Client: The target is a flavodoxin-like domain-containing protein from Oceanospirillales. Its site is a mostly helical patch bordered by loops, and the binder is a 94-residue minibinder.

Target sequence: MAQIKIVVGSTYGNASQIAEDCAEQLQKMGHETDFLSEPTYEQVIDKPDVILICTSTVGQGEVPTNLMPLYCKLKDHQPDFSQVRFGLIALGDSSYETYAEGGKLMNELMRDLNAKPVGQALFIDSCETPDPDEAAASWVDEWSTKL

Starting binder: SLIGREQSRRYDEALEKVYAKYKKAYEAGKITKLEFMVVRYLYSYVGKGVGELSNGTLKAMIELLEWLLEKPAFKDDEDVKAMKEALEIILANN

Co-folded model of the target and the binder:
């Protein structure tokens, strides 16, 4: 079973709550999870196997503040993630032009570091997604079978 | 009050001047796109007021300012140093 680092970018708790539920679900499925609500560069580069990113968008289409230092350090140091698998759950509100850009920035970064995407990213739109918790739960079930 | 509004307007004008400095530096290729993104992000929070920022947010912003001060273009930047000092004072009083 996989060692999964759950990297959380949250404003006002929505992404954090979904990430907690996903971590609990993955644990029940037999994976080991490391829940990183205040992720540091050192935590992320410490023997990474699978990284599940769960993040919202803030401001002018940026990653949340708690995630920005990690983003900058990963861009600076360019660690070799070619043996790392990743998934993405991105939250946004499509009434804004920059919705889900925080997730898109993280996706671009992980690919620039040569991490291997598993399945498709989940984009949760607060305007269009009627049950975000159920959408995430269903997605994680399928996503974990592809690890 | 008229005095309060004038002081707020002067503060906003100073922030715009500092932001314009970094925008010009970015357009001239003197700072990277990432460096400019970080400065824009930080100054957007300061321009809106920092009164309701959590301790976690303040700590992350200070970490970003420390990150900027490691960069050649920013190592002697007095505006970044001043923002870091101001946020450190706010954090210490929370």
């Amino acid at each position: 079973m996989a060692q999964i680092k759950i990297v959380v970018g949250s404003t006002y708790g929505n992404a954090s709550q979904i990430a907690e539920d996903c971590a609990e679900q993955l644990q029940k499925m037999g994976h080991e999870t490391d829940f990183l609500s205040e992720p540091t560069y050192e935590q992320v580069i410490d023997k990474p196997d699978v990284i599940l990113i769960c993040t919202s968008t803030v401001g002018q289409g940026e990653v949340p503040t708690n995630l920005m230092p990690l983003y900058c350090k990963l861009k600076d140091h360019q660690p070799d993630f070619s043996q790392v698998r990743f998934g993405l759950i991105a939250l946004g509100d499509s009434s804004y032009e920059t919705y889900a850009e925080g997730g898109k920035l993280m996706n671009e970064l992980m690919r620039d570091l040569n991490a291997k995407p598993v399945g498709q990213a989940l984009f949760i739109d607060s305007c269009e997604t009627p049950d975000p918790d159920e959408a995430a739960a269903s997605w994680v079930d399928e996503w974990s079978t592809k690890l | 009050s008229l005095i309060g509004r004038e002081q707020s307007r002067r503060y906003d004008e100073a922030l715009e001047k500092v932001y314009a400095k970094y925008k010009k530096a970015y357009e001239a290729g003197k700072i990277t796109k990432l460096e400019f993104m970080v400065v824009r992000y930080l100054y957007s929070y300061v321009g809106k007021g920092v009164g309701e920022l959590s301790n976690g947010t303040l700590k992350a912003m200070i970490e970003l300012l420390e990150w900027l001060l490691e960069k050649p273009a920013f190592k002697d930047d007095e505006d970044v140093k001043a923002m870091k000092e101001a946020l450190e004072i706010i954090l210490a009083n929370n």

How do they meet?

Consultant: All structures and binding outcomes here are computed, and none is measured. On binder helix 2, L34 rests against target Y71, C72 and K75, while Y41 and Y45 hydrogen-bond to target T65. Helix 3 covers target P69, and binder W67 and K71 reach target D76. Each candidate is built on, and compared with, the best design so far, which we call the reference.

Client: Binder E63 touches target P69 and forms a salt bridge with K73; binder W67 lies against target C72 and hydrogen-bonds to D76. With E63L+W67Q, is binding tightened or loosened?

Consultant: Loosened, by the prediction. L63 keeps target P69 but loses the salt bridge, and Q67 moves to target P69 and K73. Glutamine probably cannot replace the broad indole surface, though the two edits are not separated.

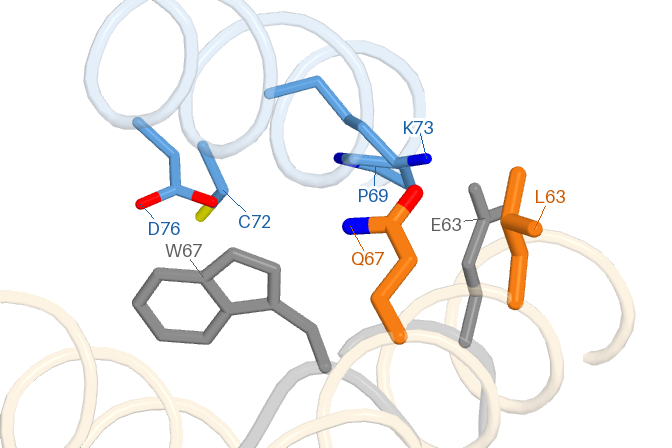
W67Q and E63L near target P69, C72, K73 and D76, with old side chains gray, new ones orange and target residues blue. Throughout, dashed lines are the polar contacts of just the one model drawn; the text counts only contacts that most of the models share.

Client: Binder Y41 contacts target E62, T65 and M68, and binder A60 meets target T65 and P69. Does Y41A+A60G bind more tightly or more loosely than the reference?

Consultant: Neither; it is predicted to bind about as well. A41 loses the hydrogen bonds to target T65, and G60 only grazes the surface. Binder Y45 and M61 now settle against that threonine, which may compensate.

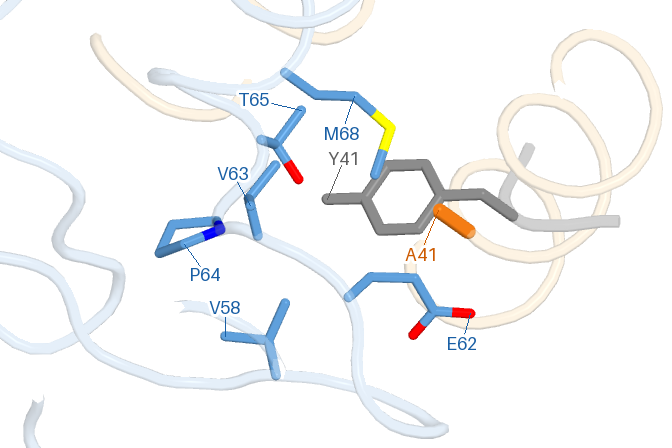
Y41A beside target V58, E62, T65 and M68.

Client: Binder K30, in a loop, and E70, on helix 3, make no lasting target contact. Is K30E+E70S a tighter or a looser binder?

Consultant: Neither; modelled affinity roughly matches the reference. The new residues also stay clear of the target, presumably why their changed charges matter little.

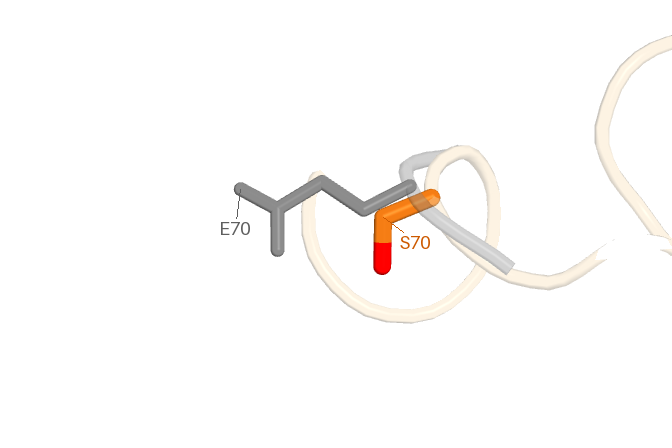
E70S, with no target residue near enough to draw.

Client: Binder L34 sits against target Y71, C72 and K75, while binder M61 brushes target T65. Does L34Y+M61H improve or worsen binding?

Consultant: It worsens predicted binding greatly. Y34 hydrogen-bonds to target K75 but gives up Y71 and C72, and H61 remains marginal. The rigid ring may fit this patch less well than leucine.

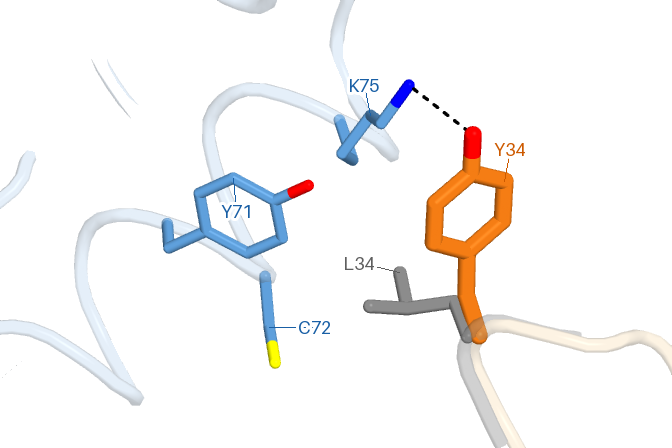
L34Y beside target Y71, C72 and K75.

Client: Binder V38 skims target C72, and binder L64 presses on target M68 and P69. Explain what V38A+L64Q does to binding.

Consultant: It severely impairs computed binding, and no reliable bound arrangement emerges. Shrinking one nonpolar side chain and making another polar plausibly undermines the hydrophobic centre of the interface.

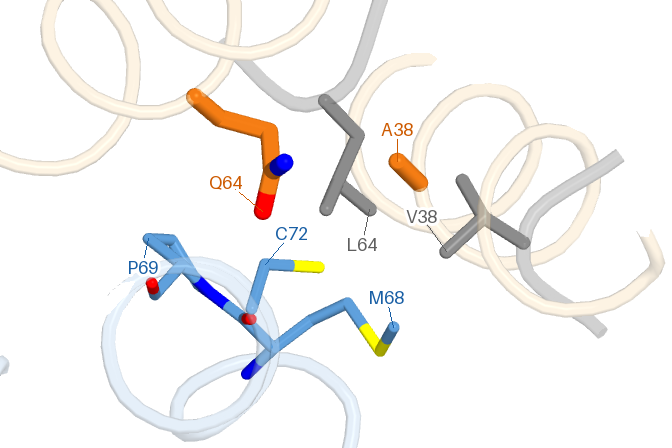
L64Q and V38A near target M68, P69 and C72.

Client: Back to binder L34, against target Y71, C72 and K75, and binder E63, paired with target K73. With L34Y+E63F, is binding tightened or loosened?

Consultant: Much loosened, the model suggests. The binder cannot be placed with confidence, so new contacts are unknown. Two added aromatic rings may crowd the surface.

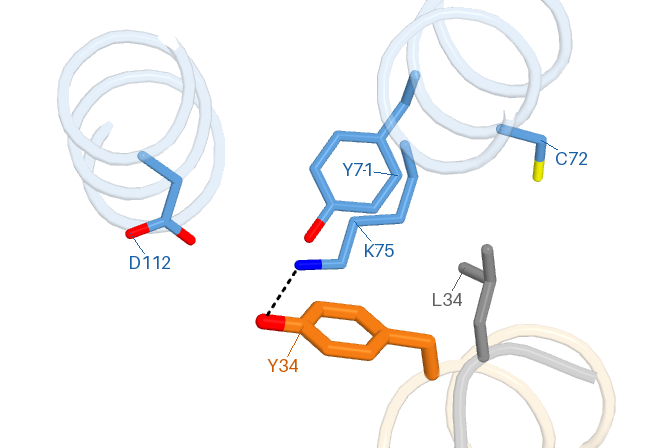
L34Y with target Y71, C72, K75 and D112.

Client: Binder A60 nestles against target T65 and P69, and binder K71, in a loop, forms a salt bridge with target D76. Does A60W+K71A bind more tightly or more loosely?

Consultant: Far more loosely, as modelled, with no dependable pose. Tryptophan may be too large for alanine's space, and A71 cannot form a salt bridge. Either could be responsible.

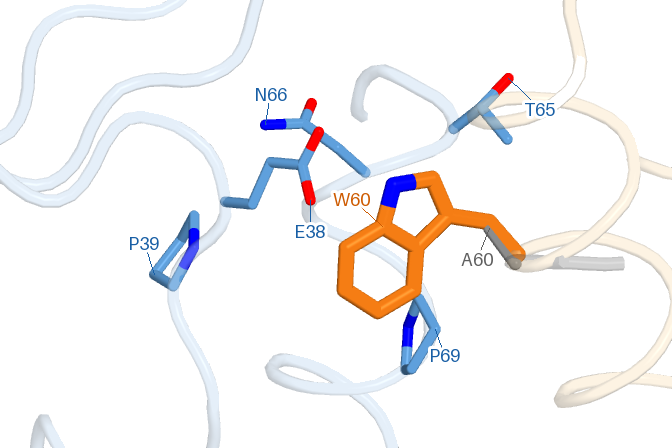
A60W near target E38, T65, N66 and P69.

Client: Binder Y45 hydrogen-bonds to target T65, and binder W67 covers target C72 and D76. Relative to the reference, is Y45Q+W67L tighter or looser?

Consultant: Looser, in the prediction. Q45 hardly reaches target T65, and L67 touches target K73 and D76 without the hydrogen bond. The binder also shifts, suggesting that one or both aromatics help hold it in place.

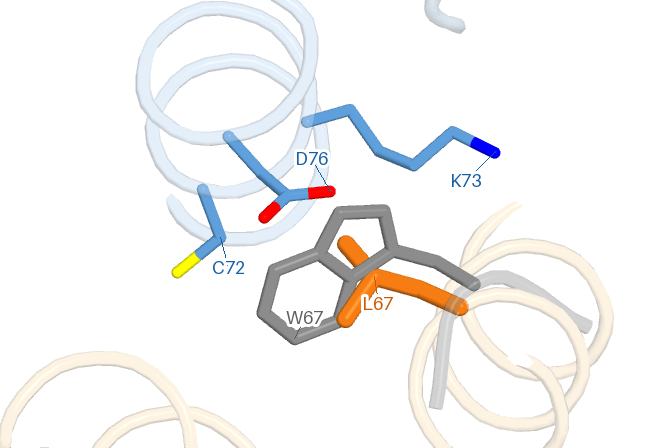
W67L near target C72, K73 and D76, with the old binder laid onto the new pose.

Client: Binder V38 lightly touches target C72, and binder K71 pairs with target D76. Can you tell me whether V38M+K71Y improves or worsens binding?

Consultant: It worsens computed binding sharply, leaving the pose uncertain. Tyrosine removes the positive charge facing the aspartate, and the longer methionine might not fit.

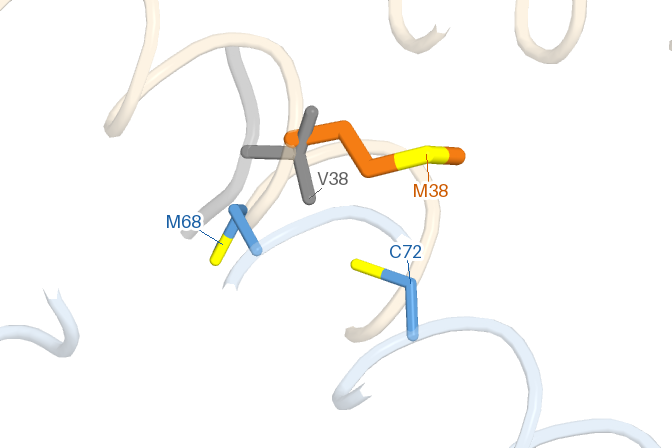
V38M beside target M68 and C72.

Client: Binder L34 contacts target Y71, C72 and K75; binder A60 contacts target T65 and P69. What does L34R+A60L do to binding?

Consultant: It is expected to impair binding badly, and no trustworthy pose results. Arginine could be repelled by target K75, while leucine adds bulk where the two proteins are already close.

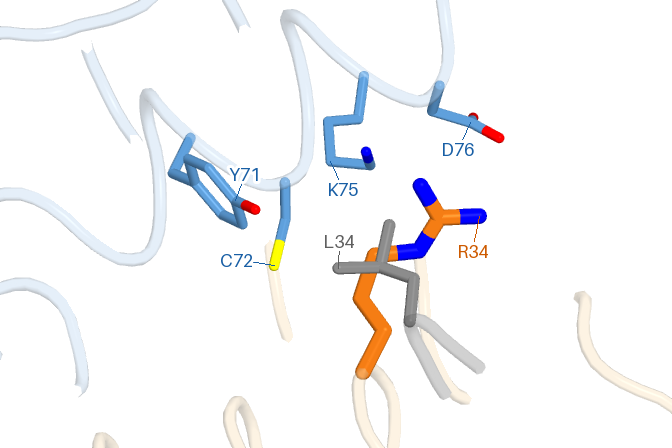
L34R near target Y71, C72, K75 and D76.

Client: Binder M37, on helix 2, has no stable target contact, while binder K71 has its salt bridge to target D76. Does M37I+K71N tighten or loosen binding?

Consultant: It loosens it greatly, by the look of the model. I37 only grazes target E62 and M68. N71 lets go of target D76, and so does binder W67, so the lysine may support that whole end of the interface, though its edit is not isolated.

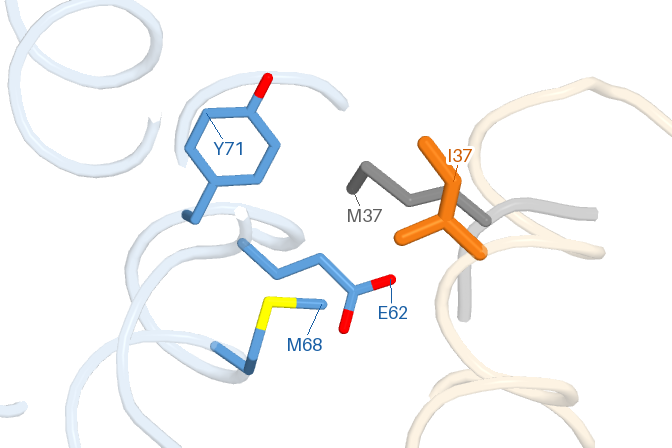
M37I near target E62, M68 and Y71.

Client: Take binder L34 again, on target Y71, C72 and K75, with binder A60, on target T65 and P69. Does L34Y+A60I bind more tightly or more loosely than the reference?

Consultant: More loosely, as predicted. Y34 loses target C72, while I60 keeps both neighbours. Binder Y41 and Y45 each lose a hydrogen bond to target T65, perhaps because the extra bulk disturbs how helix 2 sits.

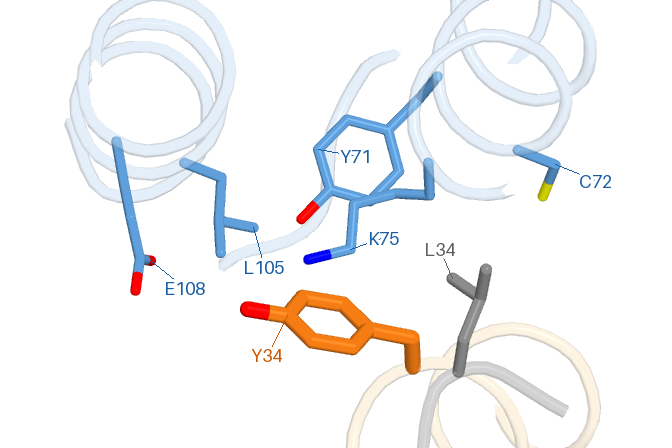
L34Y among target Y71, C72, K75, L105 and E108.

Client: Binder K59, on helix 3, has no regular partner, and binder E63 meets target P69 and K73. Is K59R+E63A a tighter or a looser binder?

Consultant: Much tighter, in the prediction, so this candidate replaces the start as the reference. R59 forms a salt bridge with target E38, A63 keeps target P69, and binder M37 gains target M68. Arginine's reach and alanine's compactness may both help; losing the bridge to target K73 is evidently affordable.

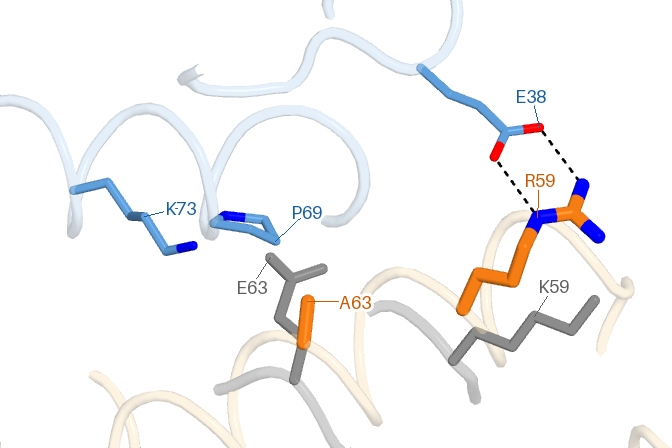
E63A and K59R near target E38, P69 and K73.

Client: In this reference, binder Y41 touches target V58 and E62 and hydrogen-bonds to the side chain and backbone of T65. Binder L64 covers target M68 and P69. Does Y41L+L64V improve or worsen binding?

Consultant: It improves modelled binding, and both edits join the reference. L41 trades the hydrogen bonds for packing against target T65 and M68, and V64 keeps leucine's partners. Binder V38 now rests on target M68, and binder Y45 on target T65, so the smaller side chains may allow a snugger fit.

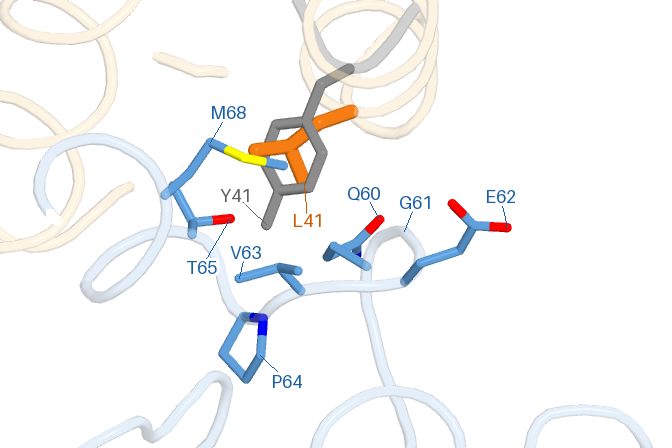
Y41L beside target Q60 through T65, and M68.

Client: Binder Y45 both leans on and hydrogen-bonds to target T65, and binder A63 touches target P69. Explain what Y45L+A63I does.

Consultant: It impairs predicted binding. Both residues keep their neighbours, but leucine has no hydroxyl to offer target T65. That lost hydrogen bond is a likely cost, and the bulkier I63 may be another.

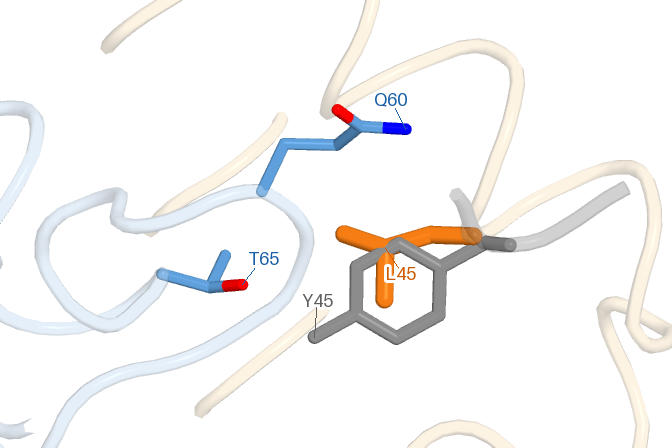
Y45L near target Q60 and T65.

Client: Binder V38 lies against target M68, and binder M61 just reaches target T65. With V38I+M61S, is binding tightened or loosened?

Consultant: Loosened, by the computation. I38 adds contact with target C72 and S61 stays marginal, but binder Y45 loses its packing on target T65, and binder E70 comes near the likewise negative target D76. Those indirect changes may outweigh the gain.

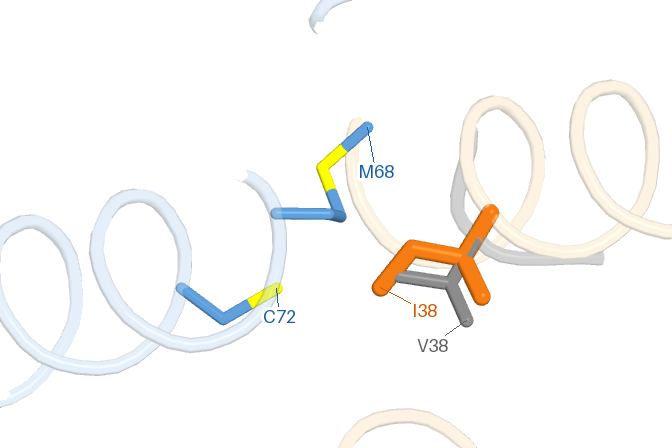
V38I beside target M68 and C72.

Client: Binder A60 touches target T65 and P69, and binder V64 touches target M68 and P69. Does A60S+V64L bind more tightly or more loosely?

Consultant: Neither; expected binding is about the same, and the reference stays. S60 keeps only target T65, L64 retains both partners, and binder E70 again approaches target D76. Position 64 seems to accept either aliphatic residue.

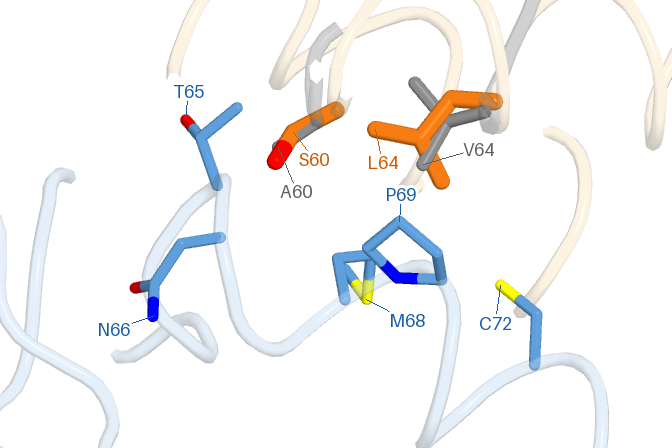
V64L and A60S near target T65, N66, M68, P69 and C72.

Client: Which design ranks best overall?

Consultant: The one carrying Y41L+K59R+E63A+L64V. It is predicted to bind far better than the start, with a confidently modelled interface.

Its sequence: SLIGREQSRRYDEALEKVYAKYKKAYEAGKITKLEFMVVRLLYSYVGKGVGELSNGTLRAMIAVLEWLLEKPAFKDDEDVKAMKEALEIILANN

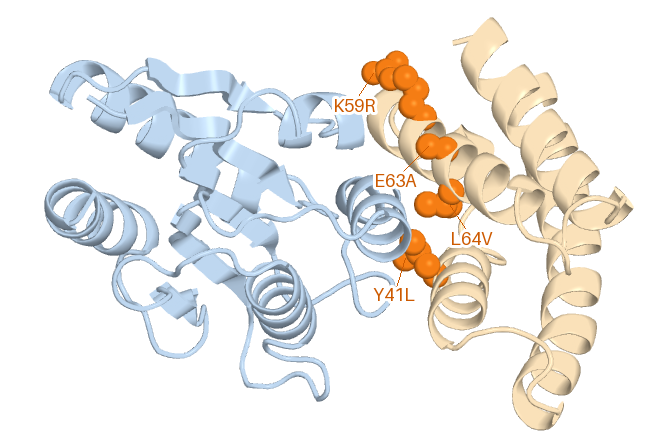
The whole final complex, with the target pale blue, the binder pale orange and side chains that differ from the start as orange spheres.

Client: What does this target want from a binder?

Consultant: The predictions favor a compact nonpolar centre over target M68 and P69: M37, V38 and L41 on binder helix 2, with small residues at 60 and 63 and valine or leucine at 64 on helix 3. Around it, they favor binder L34 against target Y71, C72 and K75, and aromatics that both pack and hydrogen-bond, binder Y45 at target T65 and binder W67 at target C72 and D76. At the acidic rim, positive binder residues R40, R59 and K71 pair with target E62, E38 and D76, respectively.

Because the edits come in pairs, single-position lessons remain inferences. Still, the predictions argue against tyrosine or arginine at binder position 34, bulk at 60, a polar residue at 64, and replacing V38, Y45, W67 or K71.